# Substitutions at the interface of a minibinder and ribosomal protein bS16

The target was small ribosomal subunit protein bS16 from Gemmatimonas aurantiaca: MAVKIRLRREGRKKTPMYRIVVADSKAPRDGRFIEILGQYQPRGGENAIALKADRVNHWLNVGALPTDTVRSLLRRAGILKARHEARLAAKLQAAAVALPSGEA

The starting design was a minibinder of 92 residues: SKEIEKKFKKLAKKTAKEVLKKYPKRFAKNKKKRSALEGFAFDLLNEYDNYEETGDEKLADRQFDKLVKKYSKVFTPKEMLIIAKRAMKNAD

Co-folded model of the target and the binder:
Amino acid sequence: MAVKIRLRREGRKKTPMYRIVVADSKAPRDGRFIEILGQYQPRGGENAIALKADRVNHWLNVGALPTDTVRSLLRRAGILKARHEARLAAKLQAAAVALPSGEA
Amino acid sequence: SKEIEKKFKKLAKKTAKEVLKKYPKRFAKNKKKRSALEGFAFDLLNEYDNYEETGDEKLADRQFDKLVKKYSKVFTPKEMLIIAKRAMKNAD
């Protein structure tokens, strides 16, 4: 079963607002969801994106797939950069343990 | 694209310059390390862009494995981390 991170529309026509949610990929876009990860207000300026970073990272770690729009929001929020830095640090830490170079 | 590539070449050159200045004995006096610095910084920046573009966690994992294997012939893991931290800071 594929699990997606997508936008769920919540606002009115003139004041658009979205929840960022985890949902089964087969669920309707604006229907049932598993968890709320944050919200997106396109007209919110510097406060447009509000995310529960720990919950976002959890779902990404277990294989949830963000839509292109959500991915862009995660990028703007700095989530992807932080995950990339953590991935590299983990790889280099593992390499330090495994290498027979004598430079511990 | 060519504009992104030019940006990353510029950032990689800046990163190499800063690392050589801060750690001259470690990197500047070793010809092999000195000549590989800019290339490693560029490859890191390019992979960062690829990950931001795709969001593909497994591909990013495999690509970093390849980068670490490639540059382990020149840099220690500590040295790779020094370069990577500077490159990521400059990409801000």
């Amino acid at each position: 079963m594929a699990v997606k991170i997508r936008l769920r529309r919540e606002g009115r026509k003139k004041t658009p607002m979205y929840r960022i949610v985890v949902a089964d990929s087969k669920a309707p876009r604006d229907g049932r969801f598993i968890e709320i990860l944050g919200q997106y207000q396109p007209r919110g300026g510097e406060n447009a994106i509000a995310l529960k970073a720990d919950r976002v990272n959890h779902w990404l770690n277990v294989g949830a797939l963000p839509t292109d729009t959500v991915r862009s929001l995660l990028r703007r929020a700095g989530i992807l950069k932080a995950r990339h830095e953590a991935r590299l640090a983990a790889k280099l830490q593992a390499a330090a343990v495994a290498l027979p170079s004598g430079e511990a | 694209s060519k504009e992104i590539e030019k940006k990353f070449k510029k950032l990689a050159k800046k990163t190499a310059k800063e690392v050589l200045k801060k750690y001259p004995k470690r990197f500047a006096k070793n010809k092999k390390k000195r000549s590989a610095l800019e290339g490693f910084a560029f490859d890191l920046l390019n992979e960062y862009d690829n990950y931001e573009e795709t969001g593909d966690e497994k591909l990013a994992d495999r690509q970093f494995d390849k980068l670490v294997k490639k540059y382990s012939k020149v840099f220690t893991p500590k040295e790779m981390l020094i370069i990577a931290k500077r490159a990521m800071k400059n990409a801000d």

The site ran from target R71 to the C-terminus and was mostly helical. It combined the target's basic R75, K81, R83, R87 and K91 with a nonpolar stretch around its L88, A89 and L92, and the binder met it with helices 3, 4 and 5. All structures and binding effects were computed rather than measured. Each design was made from, and compared with, the best one so far, called the working design.

## The charged contacts of helices 3 and 4

As a result of E57I, predicted affinity fell sharply. Binder E57 had formed salt bridges with target R83 and R87, which isoleucine cannot do. The variant could not be placed reliably on the target, so the lost charge pairing was only an inferred cause.

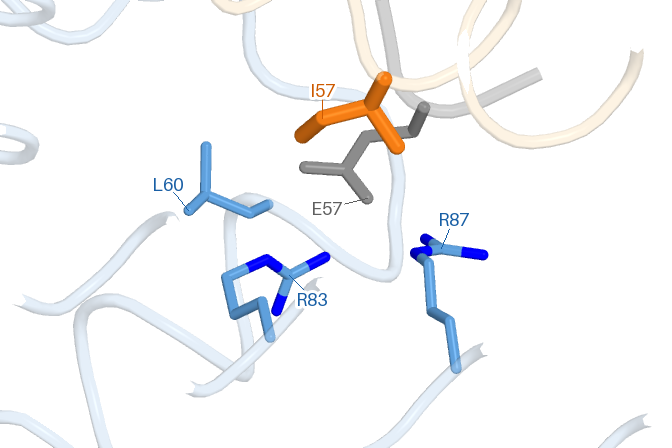
E57I beside target L60, R83 and R87, with the old side chain in gray, the new one in orange and target residues in blue. Only one of the repeated predictions is pictured each time, with dashes for its possible hydrogen bonds; a bond that most other predictions lack is treated as absent in the text.

The E57A substitution compromised modelled affinity, though less severely, and also left the binding geometry uncertain. Because a small side chain failed too, crowding alone seemed a poorer explanation than the missing carboxylate.

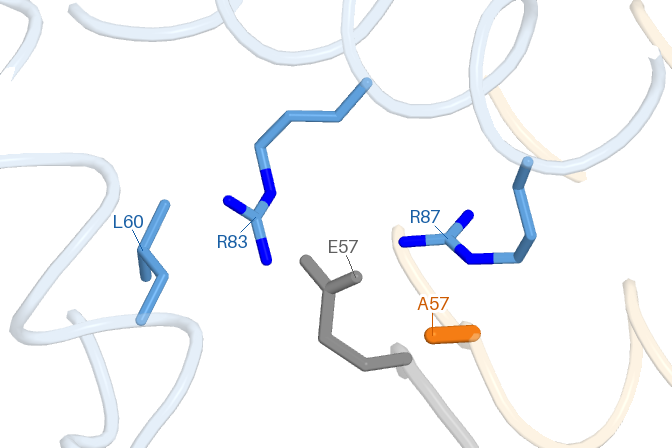
E57A with target L60, R83 and R87.

Following E52D and M80I, the binder was predicted to bind about as strongly as before. Binder D52 gained a salt bridge with target R75, and its backbone hydrogen bond moved there from target R71. Binder I80 lay against target L92, as methionine had. Neither substitution was kept.

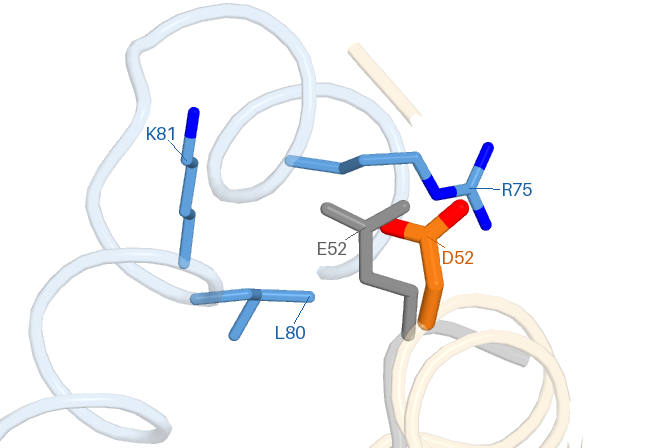
E52D near target R75, L80 and K81.

The binder with Y51F, E57D and D65V was a far weaker predicted hit than the working design, and it yielded no dependable complex. Binder Y51, which had rested on target L80, H84 and R87, lost its hydroxyl, while the acid at position 57 was shortened and the acid paired with target K91 was removed. Their separate effects could not be resolved.

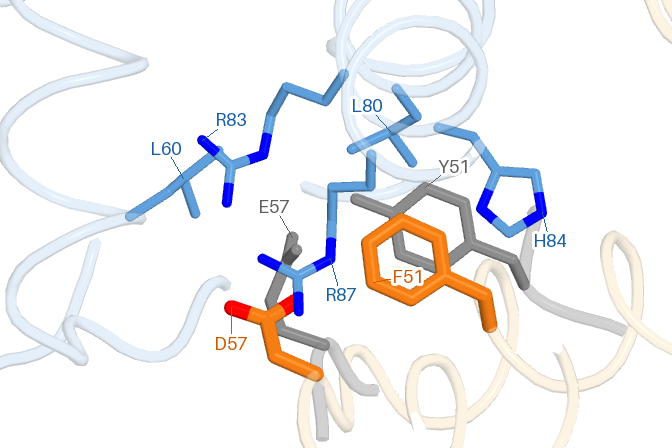
E57D and Y51F among target L80, R83, H84 and R87.

## The nonpolar face and its flanks

One would expect the A84L variant to bind more tightly than the working design. Binder A84 had only grazed target L88, whereas leucine reached target L88, A89 and L92. The larger side chain probably filled vacant space and buried more nonpolar surface. This variant became the working design.

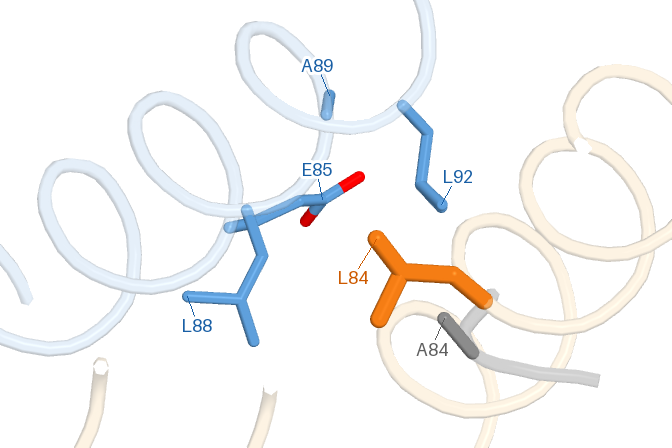
A84L facing target E85, L88, A89 and L92.

As a result of Y51T, V68F and M80Y, computed affinity dropped steeply. Binder Y51 had contacted target L80 and H84 and hydrogen-bonded to the backbone of the former, while binder V68 and M80 lay by target L92. Removing one ring or crowding in two others could have been responsible, but no trustworthy structure emerged to distinguish these causes.

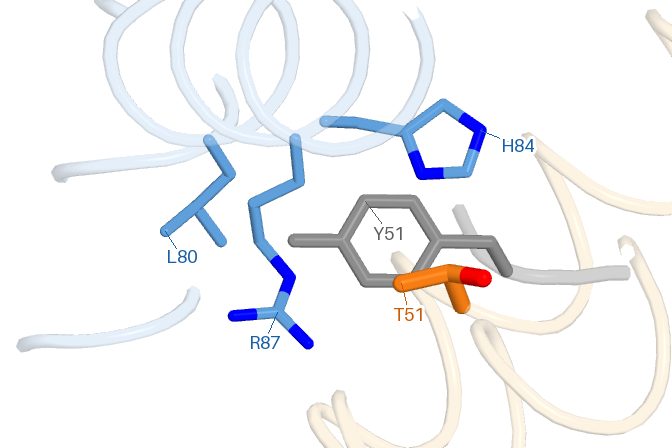
Y51T with target L80, H84 and R87.

The L81F substitution reduced predicted affinity. Binder L81 had fitted against target A89, L92 and Q93, and phenylalanine kept only the first two. Both side chains are hydrophobic, so the flat ring presumably matched this surface less well.

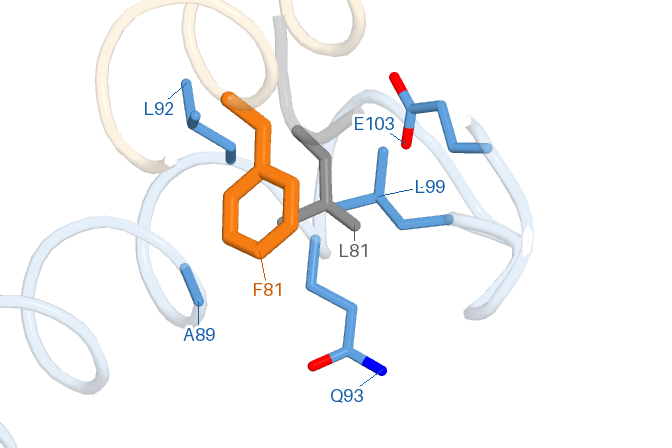
L81F beside target A89, L92 and Q93.

Following E52W, modelled binding was weaker. Binder E52 had lain along target R75 and made a backbone hydrogen bond to it. Tryptophan spread across target R71, R75 and L80 but lost that bond. Broader contact apparently did not compensate for placing a bulky ring in this basic region.

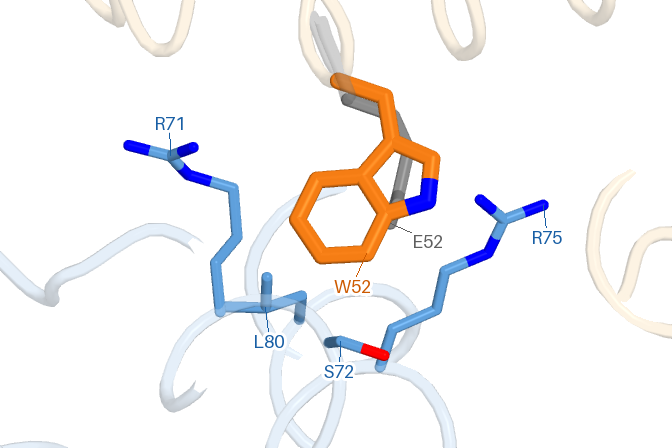
E52W near target R71, S72, R75 and L80, with the old binder laid onto the new pose.

The binder carrying E52I and L84I was a weaker predicted hit than the working design. Binder I52 touched target R75 and L80 without the backbone hydrogen bond, and binder I84 retained target L88 but lost A89 and L92. Isoleucine branches closer to the backbone than leucine, which may have limited its reach, although either substitution could have caused the decline.

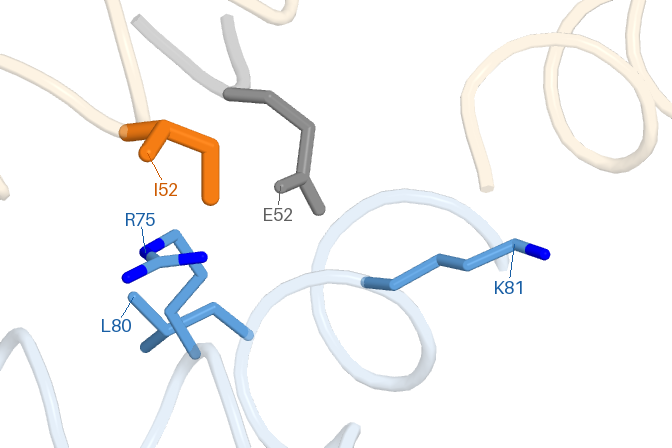
E52I with target R75, L80 and K81.

## Contacts along the target helix

One would expect the variant with E57W, D65Y and P77K to bind far more weakly. Aromatic rings replaced the acids paired with target R83, R87 and K91, and lysine replaced a proline seated on target A95 and A96. Poorer charge complementarity was a plausible cause, but the new arrangement was too uncertain to inspect.

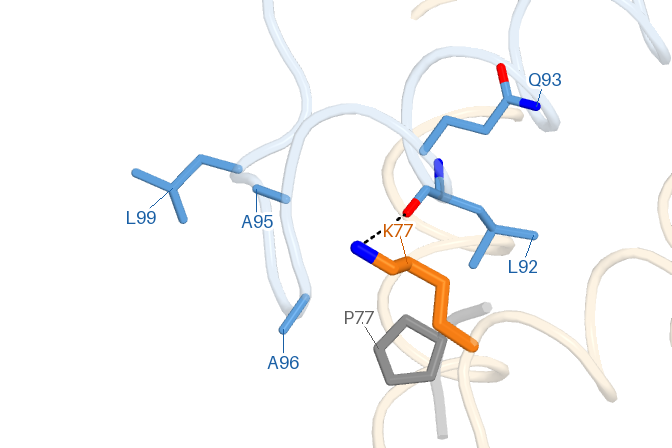
P77K near target L92, A95, A96 and L99.

As a result of E47N, Y48R and L81F, predicted affinity decreased. Binder N47 preserved a hydrogen bond to target H84, and binder R48 still lay against target K81 and H84, though it brought positive charge near the lysine. Binder F81 kept only target A89. Since L81F had been unfavorable alone, the other two substitutions could not be judged.

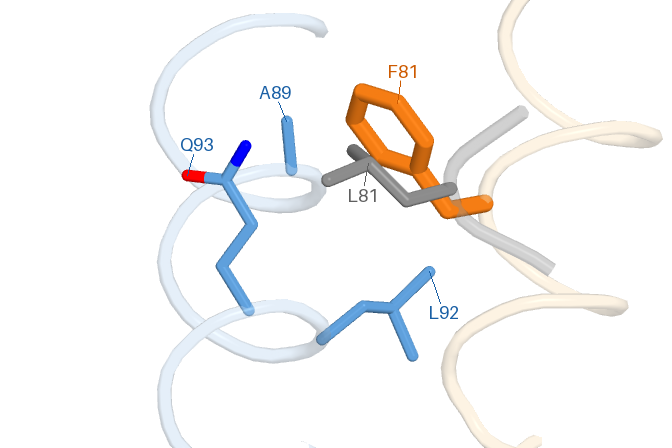
L81F against target A89, L92 and Q93.

The Y51F and E57T substitutions together compromised computed affinity. Binder F51 stayed on target H84 but lost both packing and the hydrogen bond with target L80. Binder T57 touched target R87 but could not form salt bridges with it or R83. Either loss of polar anchoring may have mattered.

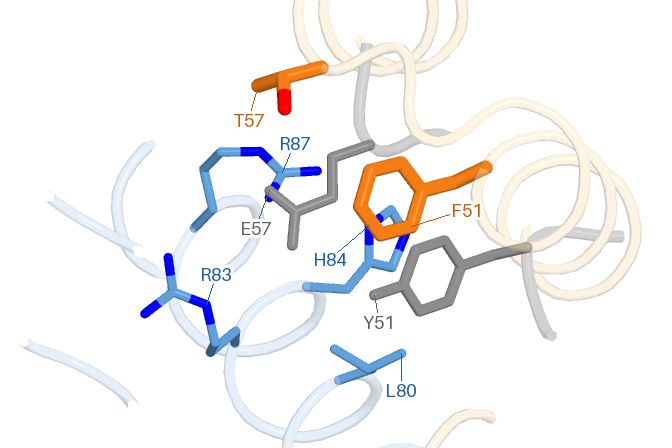
Y51F and E57T with target L80, R83, H84 and R87.

Following A60T, the binder was expected to bind about as strongly as before. Alanine and threonine both merely brushed target H84 and R87, suggesting a peripheral position. The working design kept alanine.

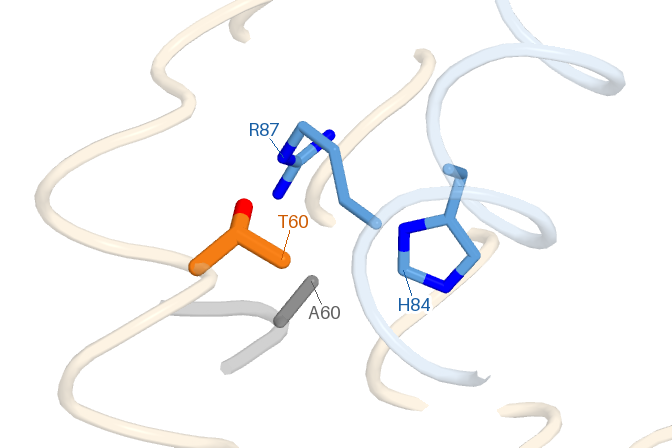
A60T beside target H84 and R87.

The design with P77V, K85T and A91G was a weaker predicted hit. Binder V77 contacted target L92 and A96, where proline had covered A95 and A96. Binder position 85 remained marginal to target E85, and binder G91 lost a faint contact with target K81. These modest shifts did not clearly explain the result, though threonine and glycine may have destabilized helix 5.

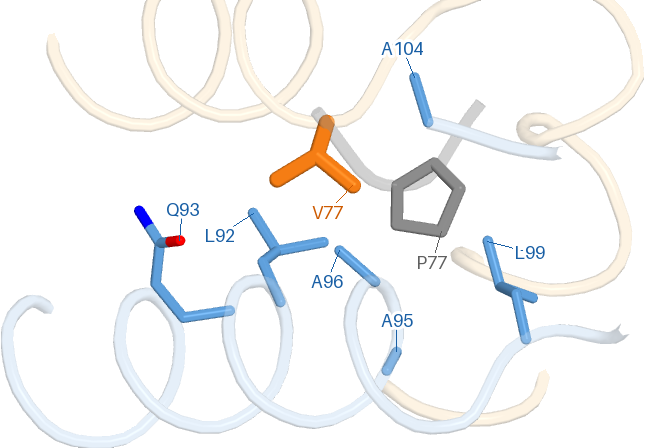
P77V among target L92, A95, A96 and L99.

One would expect the D61L variant to bind about as tightly as the working design. Binder D61 had formed a salt bridge with target R87, and leucine leaned on the same arginine, perhaps replacing charge attraction with nonpolar contact. It was not carried forward.

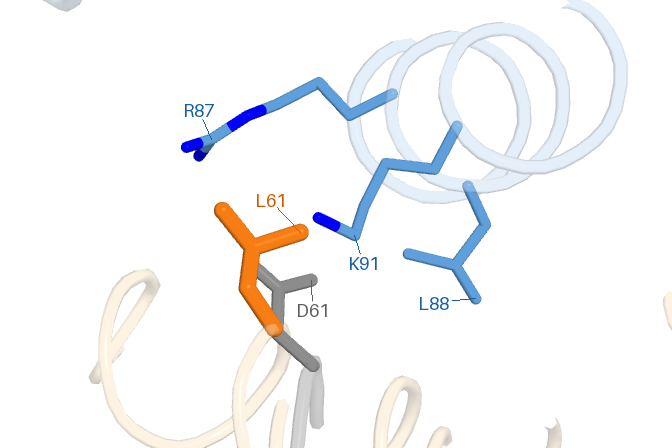
D61L with target R87, L88 and K91.

## The polar margins and the target arginines

As a result of E47I and D92N, predicted affinity increased. Binder position 47 gave up its hydrogen bond to target H84, and position 92 its salt bridge with target K81, each retaining only slight contact. Backbone hydrogen bonds appeared from binder E53 to target R71 and from binder A91 to target K81. This exchange did not clearly account for the gain. Both substitutions joined A84L in the working design.

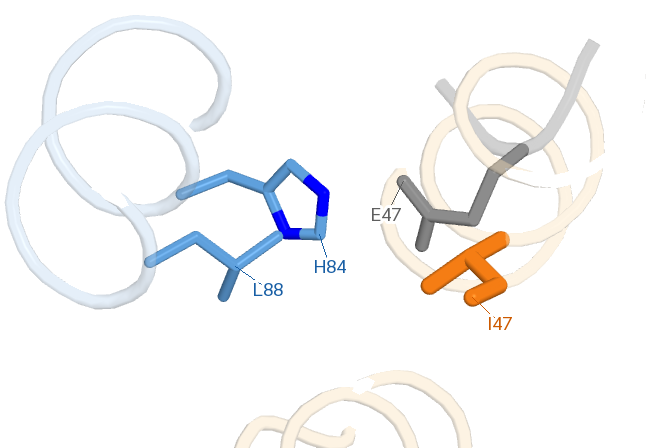
E47I near target H84 and L88.

The E52L, E57D and M80K substitutions boosted modelled affinity. Binder L52 stayed against target R75 and added a backbone hydrogen bond to target R71. Binder D57 preserved the salt bridges with target R83 and R87, and binder K80 still rested on target L92, presumably through its aliphatic stem. None could be credited alone, and all three entered the working design.

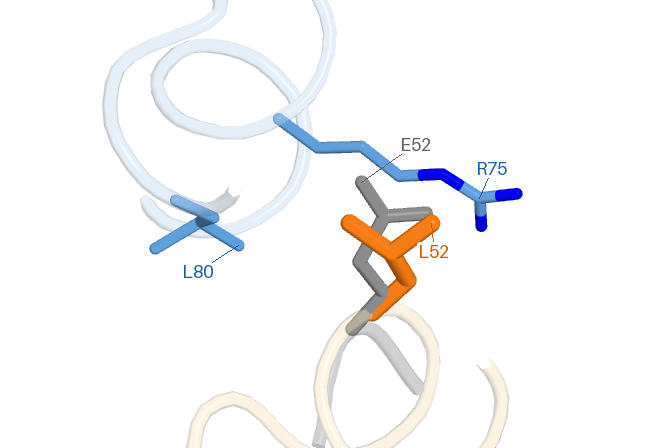
E52L beside target R75 and L80.

Following D61R, the binder was predicted to bind more weakly. The salt bridge from binder D61 to target R87 gave way to two neighboring positive charges, and binder K78 lost contact with target A104. Because neutral leucine had been tolerated here, repulsion was a likelier cause than loss of the acid.

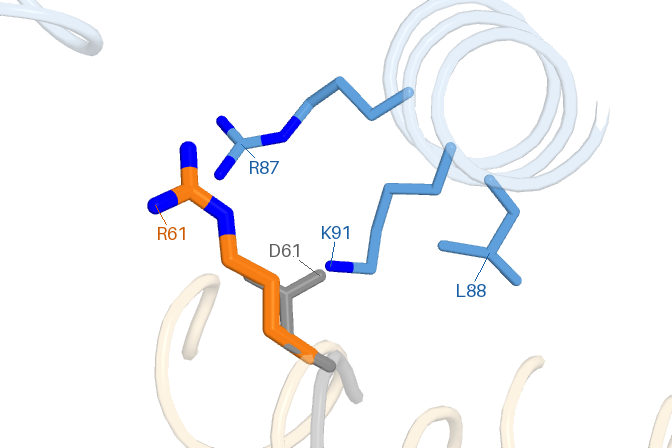
D61R facing target R87, L88 and K91.

The binder with L52D and D57E was a weaker predicted hit than the working design. Binder E57 made the same contacts as aspartate, and binder D52 gained a salt bridge with target R75. However, binder positions 52 and 53 both lost their backbone hydrogen bonds to target R71, which may have outweighed the new pairing.

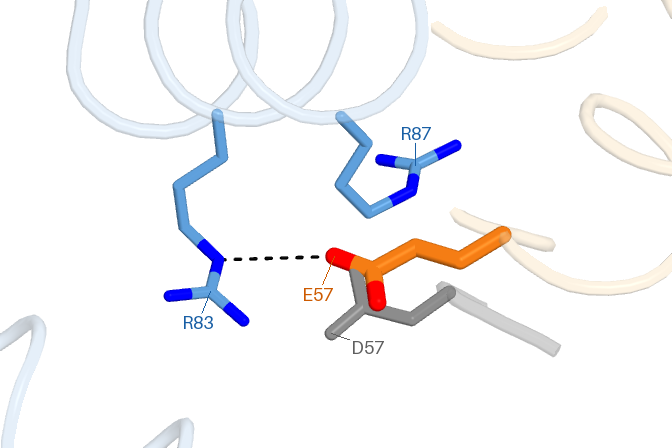
D57E with target R83 and R87.

## The interface as a whole

The best design carried E47I, E52L, E57D, M80K, A84L and D92N. Its interface was modelled with confidence, and it was predicted to bind far better than the starting design.

Its sequence was: SKEIEKKFKKLAKKTAKEVLKKYPKRFAKNKKKRSALEGFAFDLLNIYDNYLETGDDKLADRQFDKLVKKYSKVFTPKEKLIILKRAMKNAN

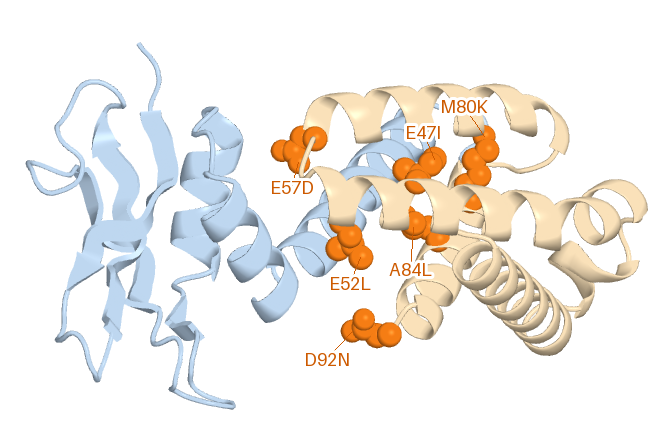
The whole final complex, with the target in pale blue, the binder in pale orange and side chains that differ from the start as orange spheres.

The predictions favored a binder that combined fitted nonpolar packing with acids facing the target's basic residues. Leucines at binder positions 81 and 84 suited the target's L88, A89 and L92 surface, alongside binder F64. An acid at binder position 57 paired with target R83 and R87, and both glutamate and aspartate could do so. Binder Y48 and Y51 by target H84, D65 opposite target K91, and P77 on target A95 and A96 were also retained, although they were altered only in combinations. Support for binder I47, L52, K80 and N92 likewise came only from grouped substitutions.

The predictions argued against removing the charge at binder position 57, placing arginine at 61, or introducing large aromatic rings at 52 or 81. They tolerated threonine at 60 and leucine at 61, and did not reward every added salt bridge. What they favored most clearly was a carboxylate at binder position 57 and well-fitted leucines on helix 5.